The starting design is a 112-residue nanobody that sits against a largely helical face of a DUF86 domain-containing protein from Euryarchaeota, touching it with all three CDR loops. Every verdict on binding here comes from a computed assessment of the interface, and the structures are likewise predicted, not measured.

Target: MVLADKEVMSTLISELNNAMDALNDIISEGETEFMANRHLRGSAKYHFLVAIESVLDLSNHLITQNKWRLPENYADIFLVISENGIIKKEEAEHLGEMARFRNRLVHQYWKVDDAIIWEILVNDRLDITNYADKILDFLKTPFY

Starting nanobody: EVQLVESGGGLVQAGGSLRLSCVASGISRPPRIQAWYRQPPGNERDWVATIAKSRTYYADSVKGRFTVSRDNAKNTLYLQMNSLEPEDTATYYCWDYFRDIWGQGTLVTVSS

Structure prediction before any mutation:
Amino acid sequence: MVLADKEVMSTLISELNNAMDALNDIISEGETEFMANRHLRGSAKYHFLVAIESVLDLSNHLITQNKWRLPENYADIFLVISENGIIKKEEAEHLGEMARFRNRLVHQYWKVDDAIIWEILVNDRLDITNYADKILDFLKTPFY
Amino acid sequence: EVQLVESGGGLVQAGGSLRLSCVASGISRPPRIQAWYRQPPGNERDWVATIAKSRTYYADSVKGRFTVSRDNAKNTLYLQMNSLEPEDTATYYCWDYFRDIWGQGTLVTVSS
Repeated sequence: MVLADKEVMSTLISELNNAMDALNDIISEGETEFMANRHLRGSAKYHFLVAIESVLDLSNHLITQNKWRLPENYADIFLVISENGIIKKEEAEHLGEMARFRNRLVHQYWKVDDAIIWEILVNDRLDITNYADKILDFLKTPFY
Repeated sequence: EVQLVESGGGLVQAGGSLRLSCVASGISRPPRIQAWYRQPPGNERDWVATIAKSRTYYADSVKGRFTVSRDNAKNTLYLQMNSLEPEDTATYYCWDYFRDIWGQGTLVTVSS
């Protein structure tokens, strides 16, 4: 049985869902409005940060609660989750790239980033929610 | 162990063309988002072009003259540079966005 604190999980999932709702609203404004409006771009960066941090925290919570291998870095967090059968290694490597993206949101800022953020918003954001769904589905499955 | 190596730079007359290459080695998956940057002598590194999953993006100064493309089977990123101007003189760098890895650069000199 995989251990998880229900209140911690609920809080982290709520934070993730709120961030994803905001990102969906930004997508609904369209690319033209996104590129023209610095407040939309700033909001997208912030909510991507919250979403990525939420799944990192959710993953660390599981690792700690189940005394799994301690990760060496952000990308390794998702590899530990993969080692315990929740996701495939390929998905863990992809999520590790998203964690590196989080670092760039904090430390780097240049003109092309806005177009890249829109690209990630449209093409890749659902990988975050798909991962969270797999965590929740795994926690509902009994073990022997 | 992941390395990016640029090539194809050199001396070219104004109005001429060059094709730059950037070969990625030590990777098991093709890069997802890649870019070209350039650093003119004595200046900061400037963005040139980006290639992503769904499309390409260009700096205003190179639109219509430069084309970014890639061949994922060869793990190679390309920059086709046409109608070159002396202002295009710079060291050109390729960049892997998600891995945050840069090549060592290839020098392009455009003479009048």

Residues are numbered sequentially along each chain, not by an antibody scheme. In CDR1, Arg29 and Arg32 form salt bridges with the target's Glu97 and Asp124, respectively. CDR2 gathers around the target's Glu119, while CDR3 lies over its Phe101, Ile116 and Ile120 and reaches its Arg104. Each candidate makes substitutions in the baseline, the best design so far, and is compared with it.

## Candidate 1: Y97F

The binder's Tyr97, in CDR3, packs against the target's Phe101, Trp110 and Ile116, with a backbone hydrogen bond to Arg104. Y97F removes its hydroxyl.

The candidate ranks about level with the baseline and is not kept. Phenylalanine retains Phe101, Ile116 and the backbone bond, trading Trp110 for Val112 and Ile120. The hydroxyl appears dispensable on this greasy patch.

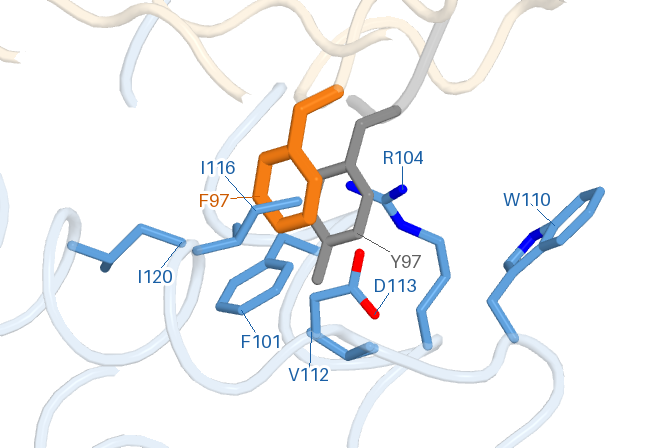
Y97F near target Phe101, Ile116 and Ile120, with the old side chain gray, the new one orange and target residues blue. Each close-up shows one of several predicted models, with close polar atoms joined by dashes; a bond that most other predictions lack is treated as absent in the text.

## Candidate 2: Y97N

Y97N replaces the same ring, which rests on the target's Phe101, Trp110 and Ile116, with a small polar amide.

Predicted binding is weaker, and Tyr97 stays. No reliable pose emerges, so the new contacts are unknown, but asparagine probably offers too little nonpolar surface for these neighbors.

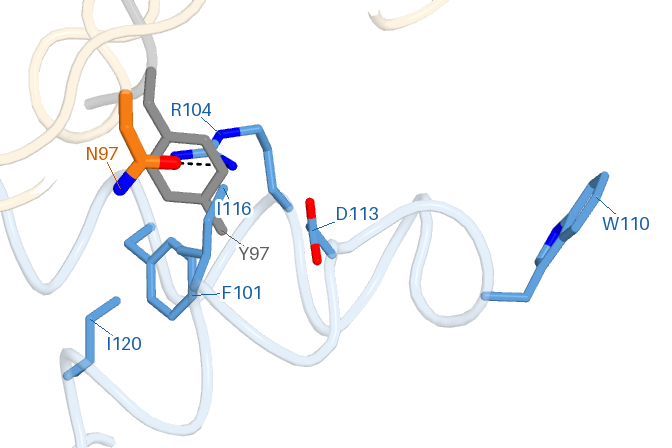
Y97N with target Phe101, Trp110 and Ile116.

## Candidate 3: Y97G

Y97G removes the side chain that packs against target Phe101, Trp110 and Ile116 altogether.

This candidate scores below the baseline, and its placement is uncertain. Glycine could still make a backbone hydrogen bond, so lost packing or a floppier loop is the likelier cost.

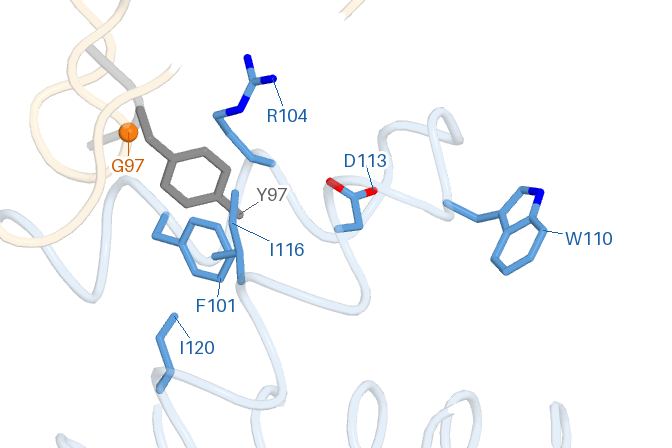
Y97G beside the target's Phe101, Arg104 and Trp110.

## Candidate 4: F98L

Next door, the binder's Phe98 touches target Glu97, Phe101 and Ile120, and its backbone bonds to Arg104. F98L makes it smaller and aliphatic.

The substitution is predicted to be harmless, though no improvement, and the baseline stands. Leucine keeps only Phe101, and the binder's Ser54 loses its hydrogen bonding to target Glu119. The contacts don't explain why these losses cost so little.

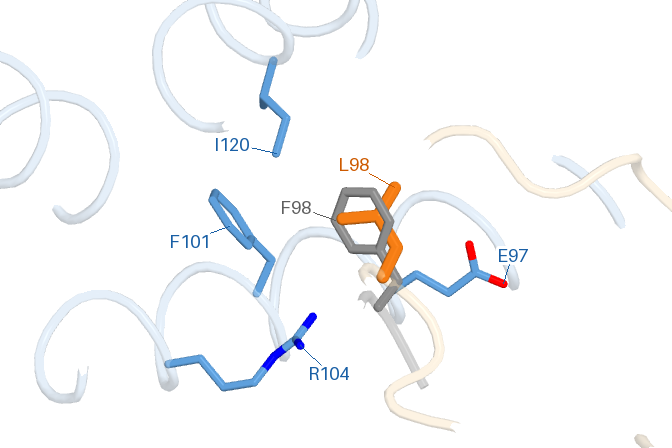
F98L with target Glu97, Phe101 and Ile120.

## Candidate 5: S54H

In CDR2, Ser54 hydrogen-bonds to the target's Glu119 through both backbone and side chain. S54H introduces a bulkier imidazole ring.

The ranking hardly moves, so serine remains. His54 finds no lasting partner and the binder's Lys53 loses its backbone bond to Glu119, while framework Tyr37 gains target Trp110. These hydrogen bonds may be worth little, perhaps because water can replace them.

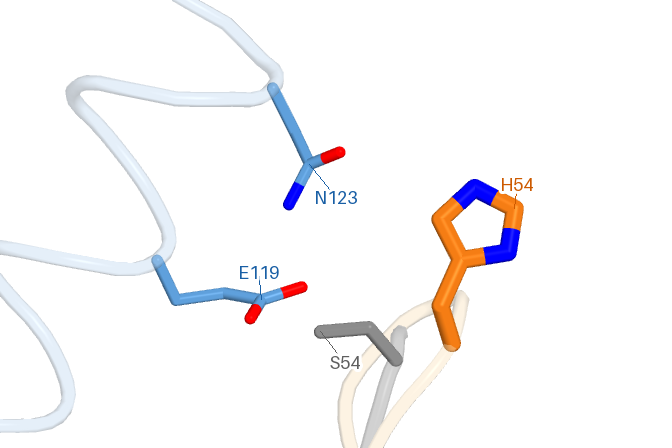
S54H near the target's Glu119 and Asn123.

## Candidate 6: D100S

The binder's Asp100, in CDR3, packs against target Arg104 and forms a salt bridge with it. D100S leaves a small, neutral side chain.

The change is predicted to destabilize the complex and is dropped. The binder cannot be placed with confidence, but losing the negative charge opposite Arg104 is a plausible cause.

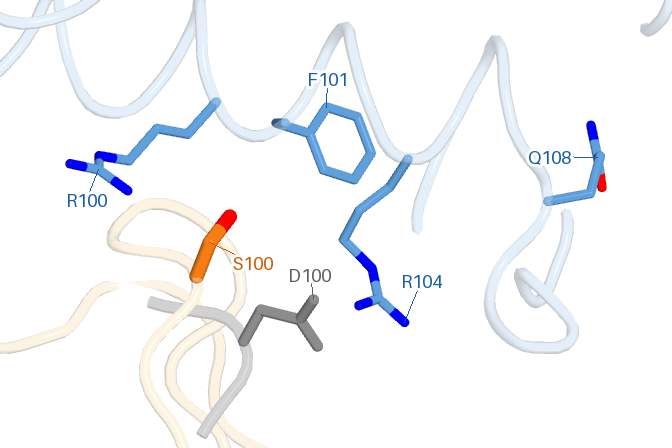
D100S with target Phe101 and Arg104.

## Candidate 7: F98K/R99K

F98K/R99K puts lysines at adjacent CDR3 positions. Phe98 packs against the target's Glu97, Phe101 and Ile120, whereas Arg99 only grazes Glu97.

The pair ranks lower, with no dependable pose, and is discarded. A charge in place of a ring on a hydrophobic surface looks costly, although the effects of the two substitutions cannot be separated.

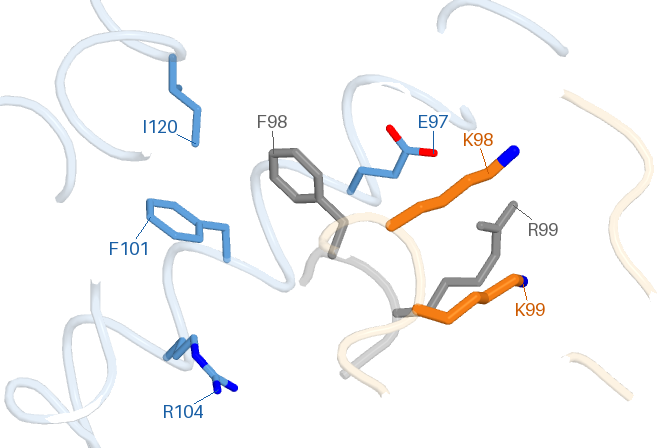
F98K/R99K near target Glu97, Phe101 and Ile120.

## Candidate 8: S54P

S54P replaces the serine bonded to target Glu119 with proline, which has neither a hydroxyl nor a backbone NH to donate.

Predicted binding is essentially unchanged, as is the baseline. Pro54 makes no consistent contact, and the binder's Lys53 again lets go of Glu119. As with histidine, Ser54's bonds seem expendable.

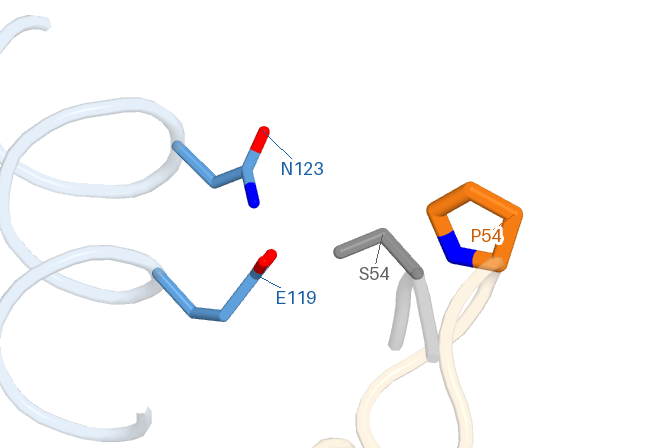
S54P beside target Glu119 and Asn123.

## Candidate 9: Y57R/Y97F

The binder's Tyr57, in CDR2, packs on target Ala115 and hydrogen-bonds to Glu119. Y57R/Y97F changes it along with Tyr97, the ring against target Phe101, Trp110 and Ile116.

The combination scores about the same as the baseline and is not adopted. Arg57 keeps Ala115 and forms a salt bridge with target Glu31, while Phe97 settles much as it did alone. The new ion pair may merely offset the lost hydrogen bond.

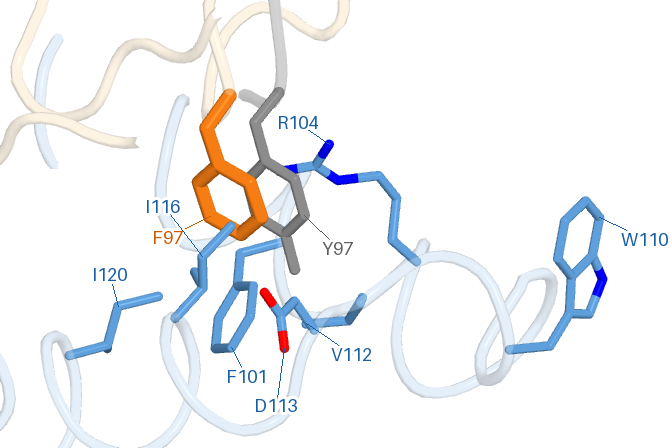
The Y97F substitution of this pair, with target Phe101, Val112, Ile116 and Ile120.

## Candidate 10: Y97R

Y97R places a long, positively charged side chain where tyrosine meets the target's Phe101, Trp110 and Ile116.

It is predicted to be harmful, and tyrosine stays. The pose is unresolved, but a charge likely suits this nonpolar patch poorly, especially near target Arg104. Of the residues tried here, only the aromatic ones hold up.

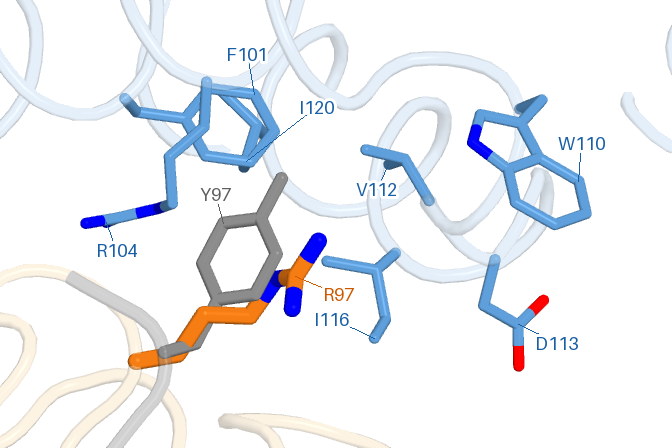
Y97R among target Phe101, Arg104, Trp110 and Ile116.

## Candidate 11: D100Y

D100Y exchanges the aspartate paired with target Arg104 for tyrosine, whose ring could in principle stack on an arginine.

The baseline holds, as this candidate ranks lower and yields no trustworthy pose. With small and large neutral residues both falling short, the charge is probably what matters.

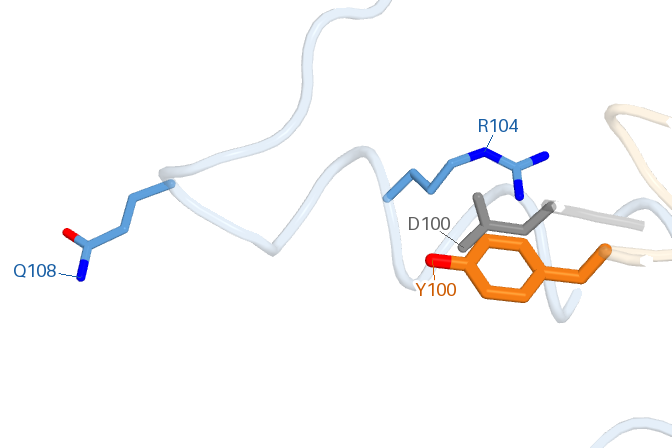
D100Y next to the target's Arg104 and Gln108.

## Candidate 12: K53Y

Lys53, in CDR2, engages the target only through a backbone hydrogen bond to Glu119. K53Y gives it an aromatic side chain.

Predicted binding is far stronger, and this becomes the baseline. Tyr53 packs against target Glu119, Asn123 and Asp124 and hydrogen-bonds to Asp124. The binder's Arg55 gains a salt bridge to Glu119, while its Thr50, Ala52 and Ser54 give up some contacts. The gain likely comes from putting an idle side chain to work, with a ring to cover the helix and a hydroxyl to meet the carboxylate.

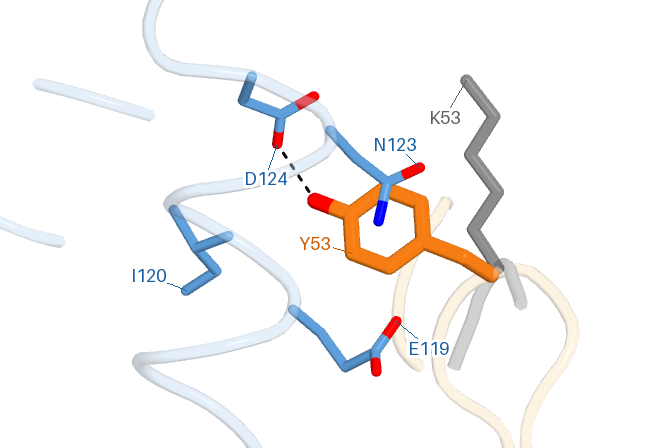
K53Y with target Glu119, Asn123 and Asp124.

## Candidate 13: Y53R

Y53R swaps the tyrosine lying across target Glu119, Asn123 and Asp124 for arginine, a natural partner for acids.

The candidate scores far below the baseline, so Tyr53 is retained. Arg53 touches only Asn123 and forms no salt bridge, although the binder's Trp47, Thr50 and Ala52 regain some packing. Like the original lysine, it suggests that a flexible positive side chain cannot match the ring's fit.

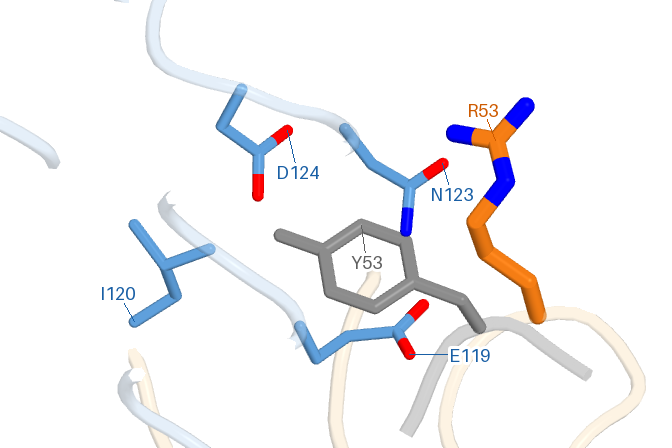
Y53R near target Glu119, Asn123 and Asp124.

## Candidate 14: F98W

In the current baseline, Phe98 packs against the target's Glu97, Met98, Phe101 and Ile120. F98W enlarges the ring and adds a hydrogen-bond donor.

The substitution is predicted to stabilize the complex and is carried forward. Trp98 keeps those neighbors, extends to target Phe48, His94 and Asp124, and hydrogen-bonds to Asp124. The binder's Arg29 picks up target Glu90 and Glu93, though its Arg32 loses a salt bridge to Glu97 and its Tyr53 stops packing on Asp124. The indole seems to fill room that phenylalanine and leucine leave empty.

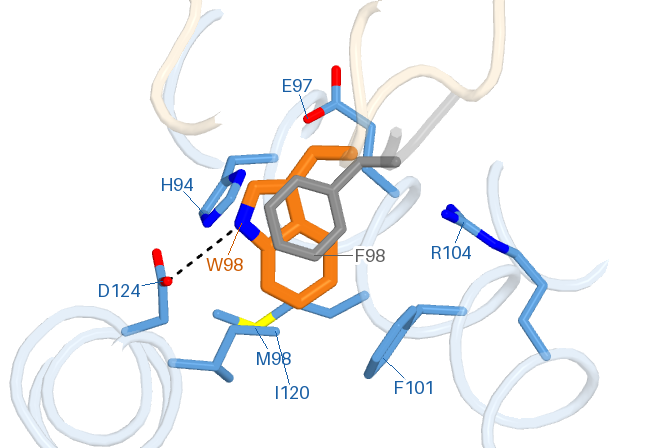
F98W among target His94, Met98, Phe101, Ile120 and Asp124.

## Candidate 15: Y57I/Y97F

Y57I/Y97F replaces two binder tyrosines. Tyr57 contacts target Ala115 and Glu119, and Tyr97 now rests on target Phe101, Ile116 and Ile120.

The pair ranks higher, and both substitutions join the baseline. Ile57 packs against target Asp113 and Ile116, and Phe97 adds Val112, which the binder's Trp47 releases. Closer nonpolar packing around Ile116 may be the reason. Y97F alone made no difference on an earlier baseline, but Y57I is never tested alone, so the credit stays shared.

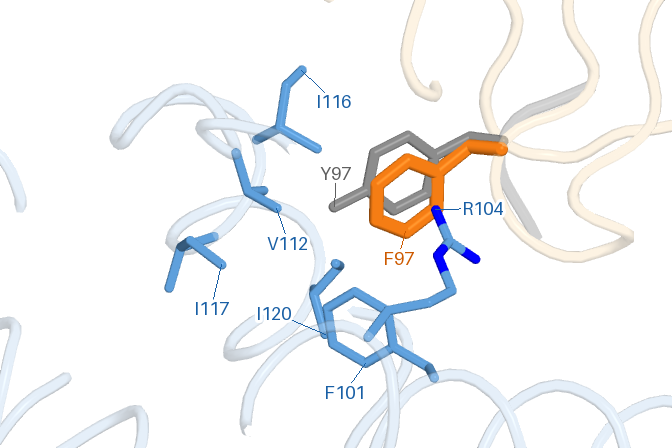
The Y97F part of this candidate, with target Phe101, Val112, Ile116 and Ile120.

## Candidate 16: W98Q/D100W

W98Q/D100W alters both the tryptophan nestled among target Phe48, Met98, Phe101 and Ile120 and the aspartate paired with target Arg104.

Predicted binding is much weaker, and neither is kept. No convincing pose is found. Losing broad packing and a salt bridge together would account for the drop, but their shares are unknown.

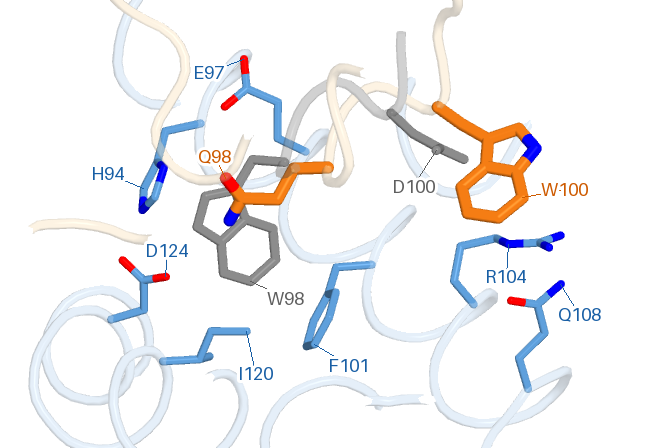
W98Q/D100W with target Phe101, Arg104, Ile120 and Asp124.

## Candidate 17: Y53L

Tyr53 now packs against target Asn123 and Asp124 and hydrogen-bonds to the latter. Y53L substitutes a shorter, purely nonpolar side chain.

Leucine scores below tyrosine and is set aside. It keeps Asn123 and, along with the binder's Ser54, bonds to target Glu119, but it misses Asp124. Lysine and arginine miss it too, which suggests that reaching this aspartate is part of tyrosine's advantage.

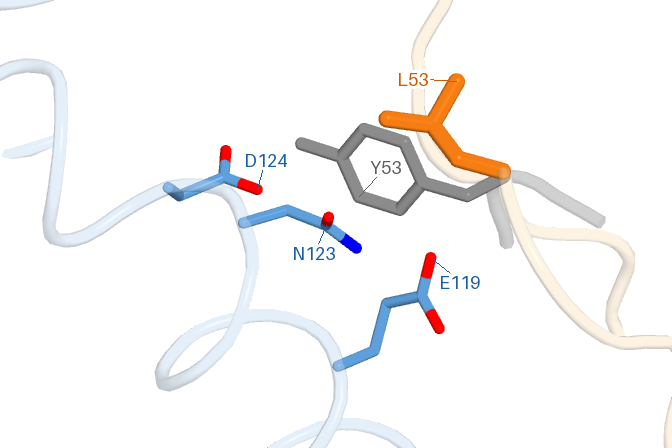
Y53L beside target Glu119, Asn123 and Asp124.

## Candidate 18: R99W

The binder's Arg99 by now packs against target Glu97 and forms a salt bridge with it. R99W trades that charge for a large ring.

The change is predicted to be very harmful, and arginine stays. Trp99 hydrogen-bonds to Glu97 and packs on it and on target Arg100, but the salt bridge is gone. In CDR1, Arg29 loses target Glu93 and Arg32 stops packing on His94. Extra bulk apparently cannot make up for weakened pairing with this acidic stretch.

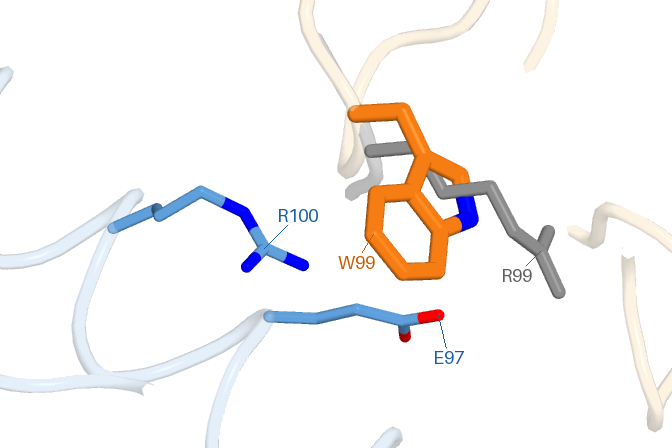
R99W with the target's Glu97 and Arg100.

## What the target wants

The best design is candidate 15, which carries K53Y/Y57I/Y97F/F98W, ranks far above the start and has a confidently predicted interface.

Final nanobody: EVQLVESGGGLVQAGGSLRLSCVASGISRPPRIQAWYRQPPGNERDWVATIAYSRTIYADSVKGRFTVSRDNAKNTLYLQMNSLEPEDTATYYCWDFWRDIWGQGTLVTVSS

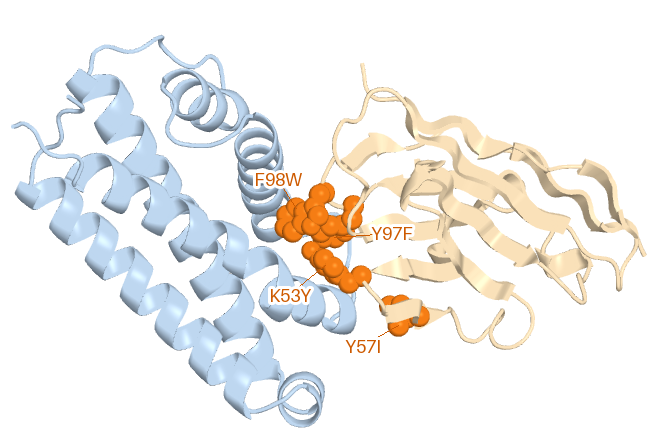
The final complex, with the target pale blue, the binder pale orange and side chains that differ from the start as orange spheres.

The predictions favor an aromatic center surrounded by matched charges. Binder position 97 suits phenylalanine or tyrosine against the target's Phe101, Ile116 and Ile120. Position 98 tolerates leucine but does best with tryptophan, which reaches target Phe48 and Asp124. Position 53 prefers tyrosine, lying on target Asn123 and also bonding to Asp124. Isoleucine at 57 is favored, at least alongside Phe97, while position 54 is permissive.

Around this center, the models favor binder Asp100 opposite target Arg104, and binder Arg99 opposite target Glu97. The binder's Arg29, Arg32 and Arg55 also pair with target acids, though they are never varied. What the predictions argue against is a small or charged residue at 97, a flexible cation or leucine at 53, and giving up the charge at 99 or 100. Polar replacements at 98 also look unpromising, but appear only in double substitutions.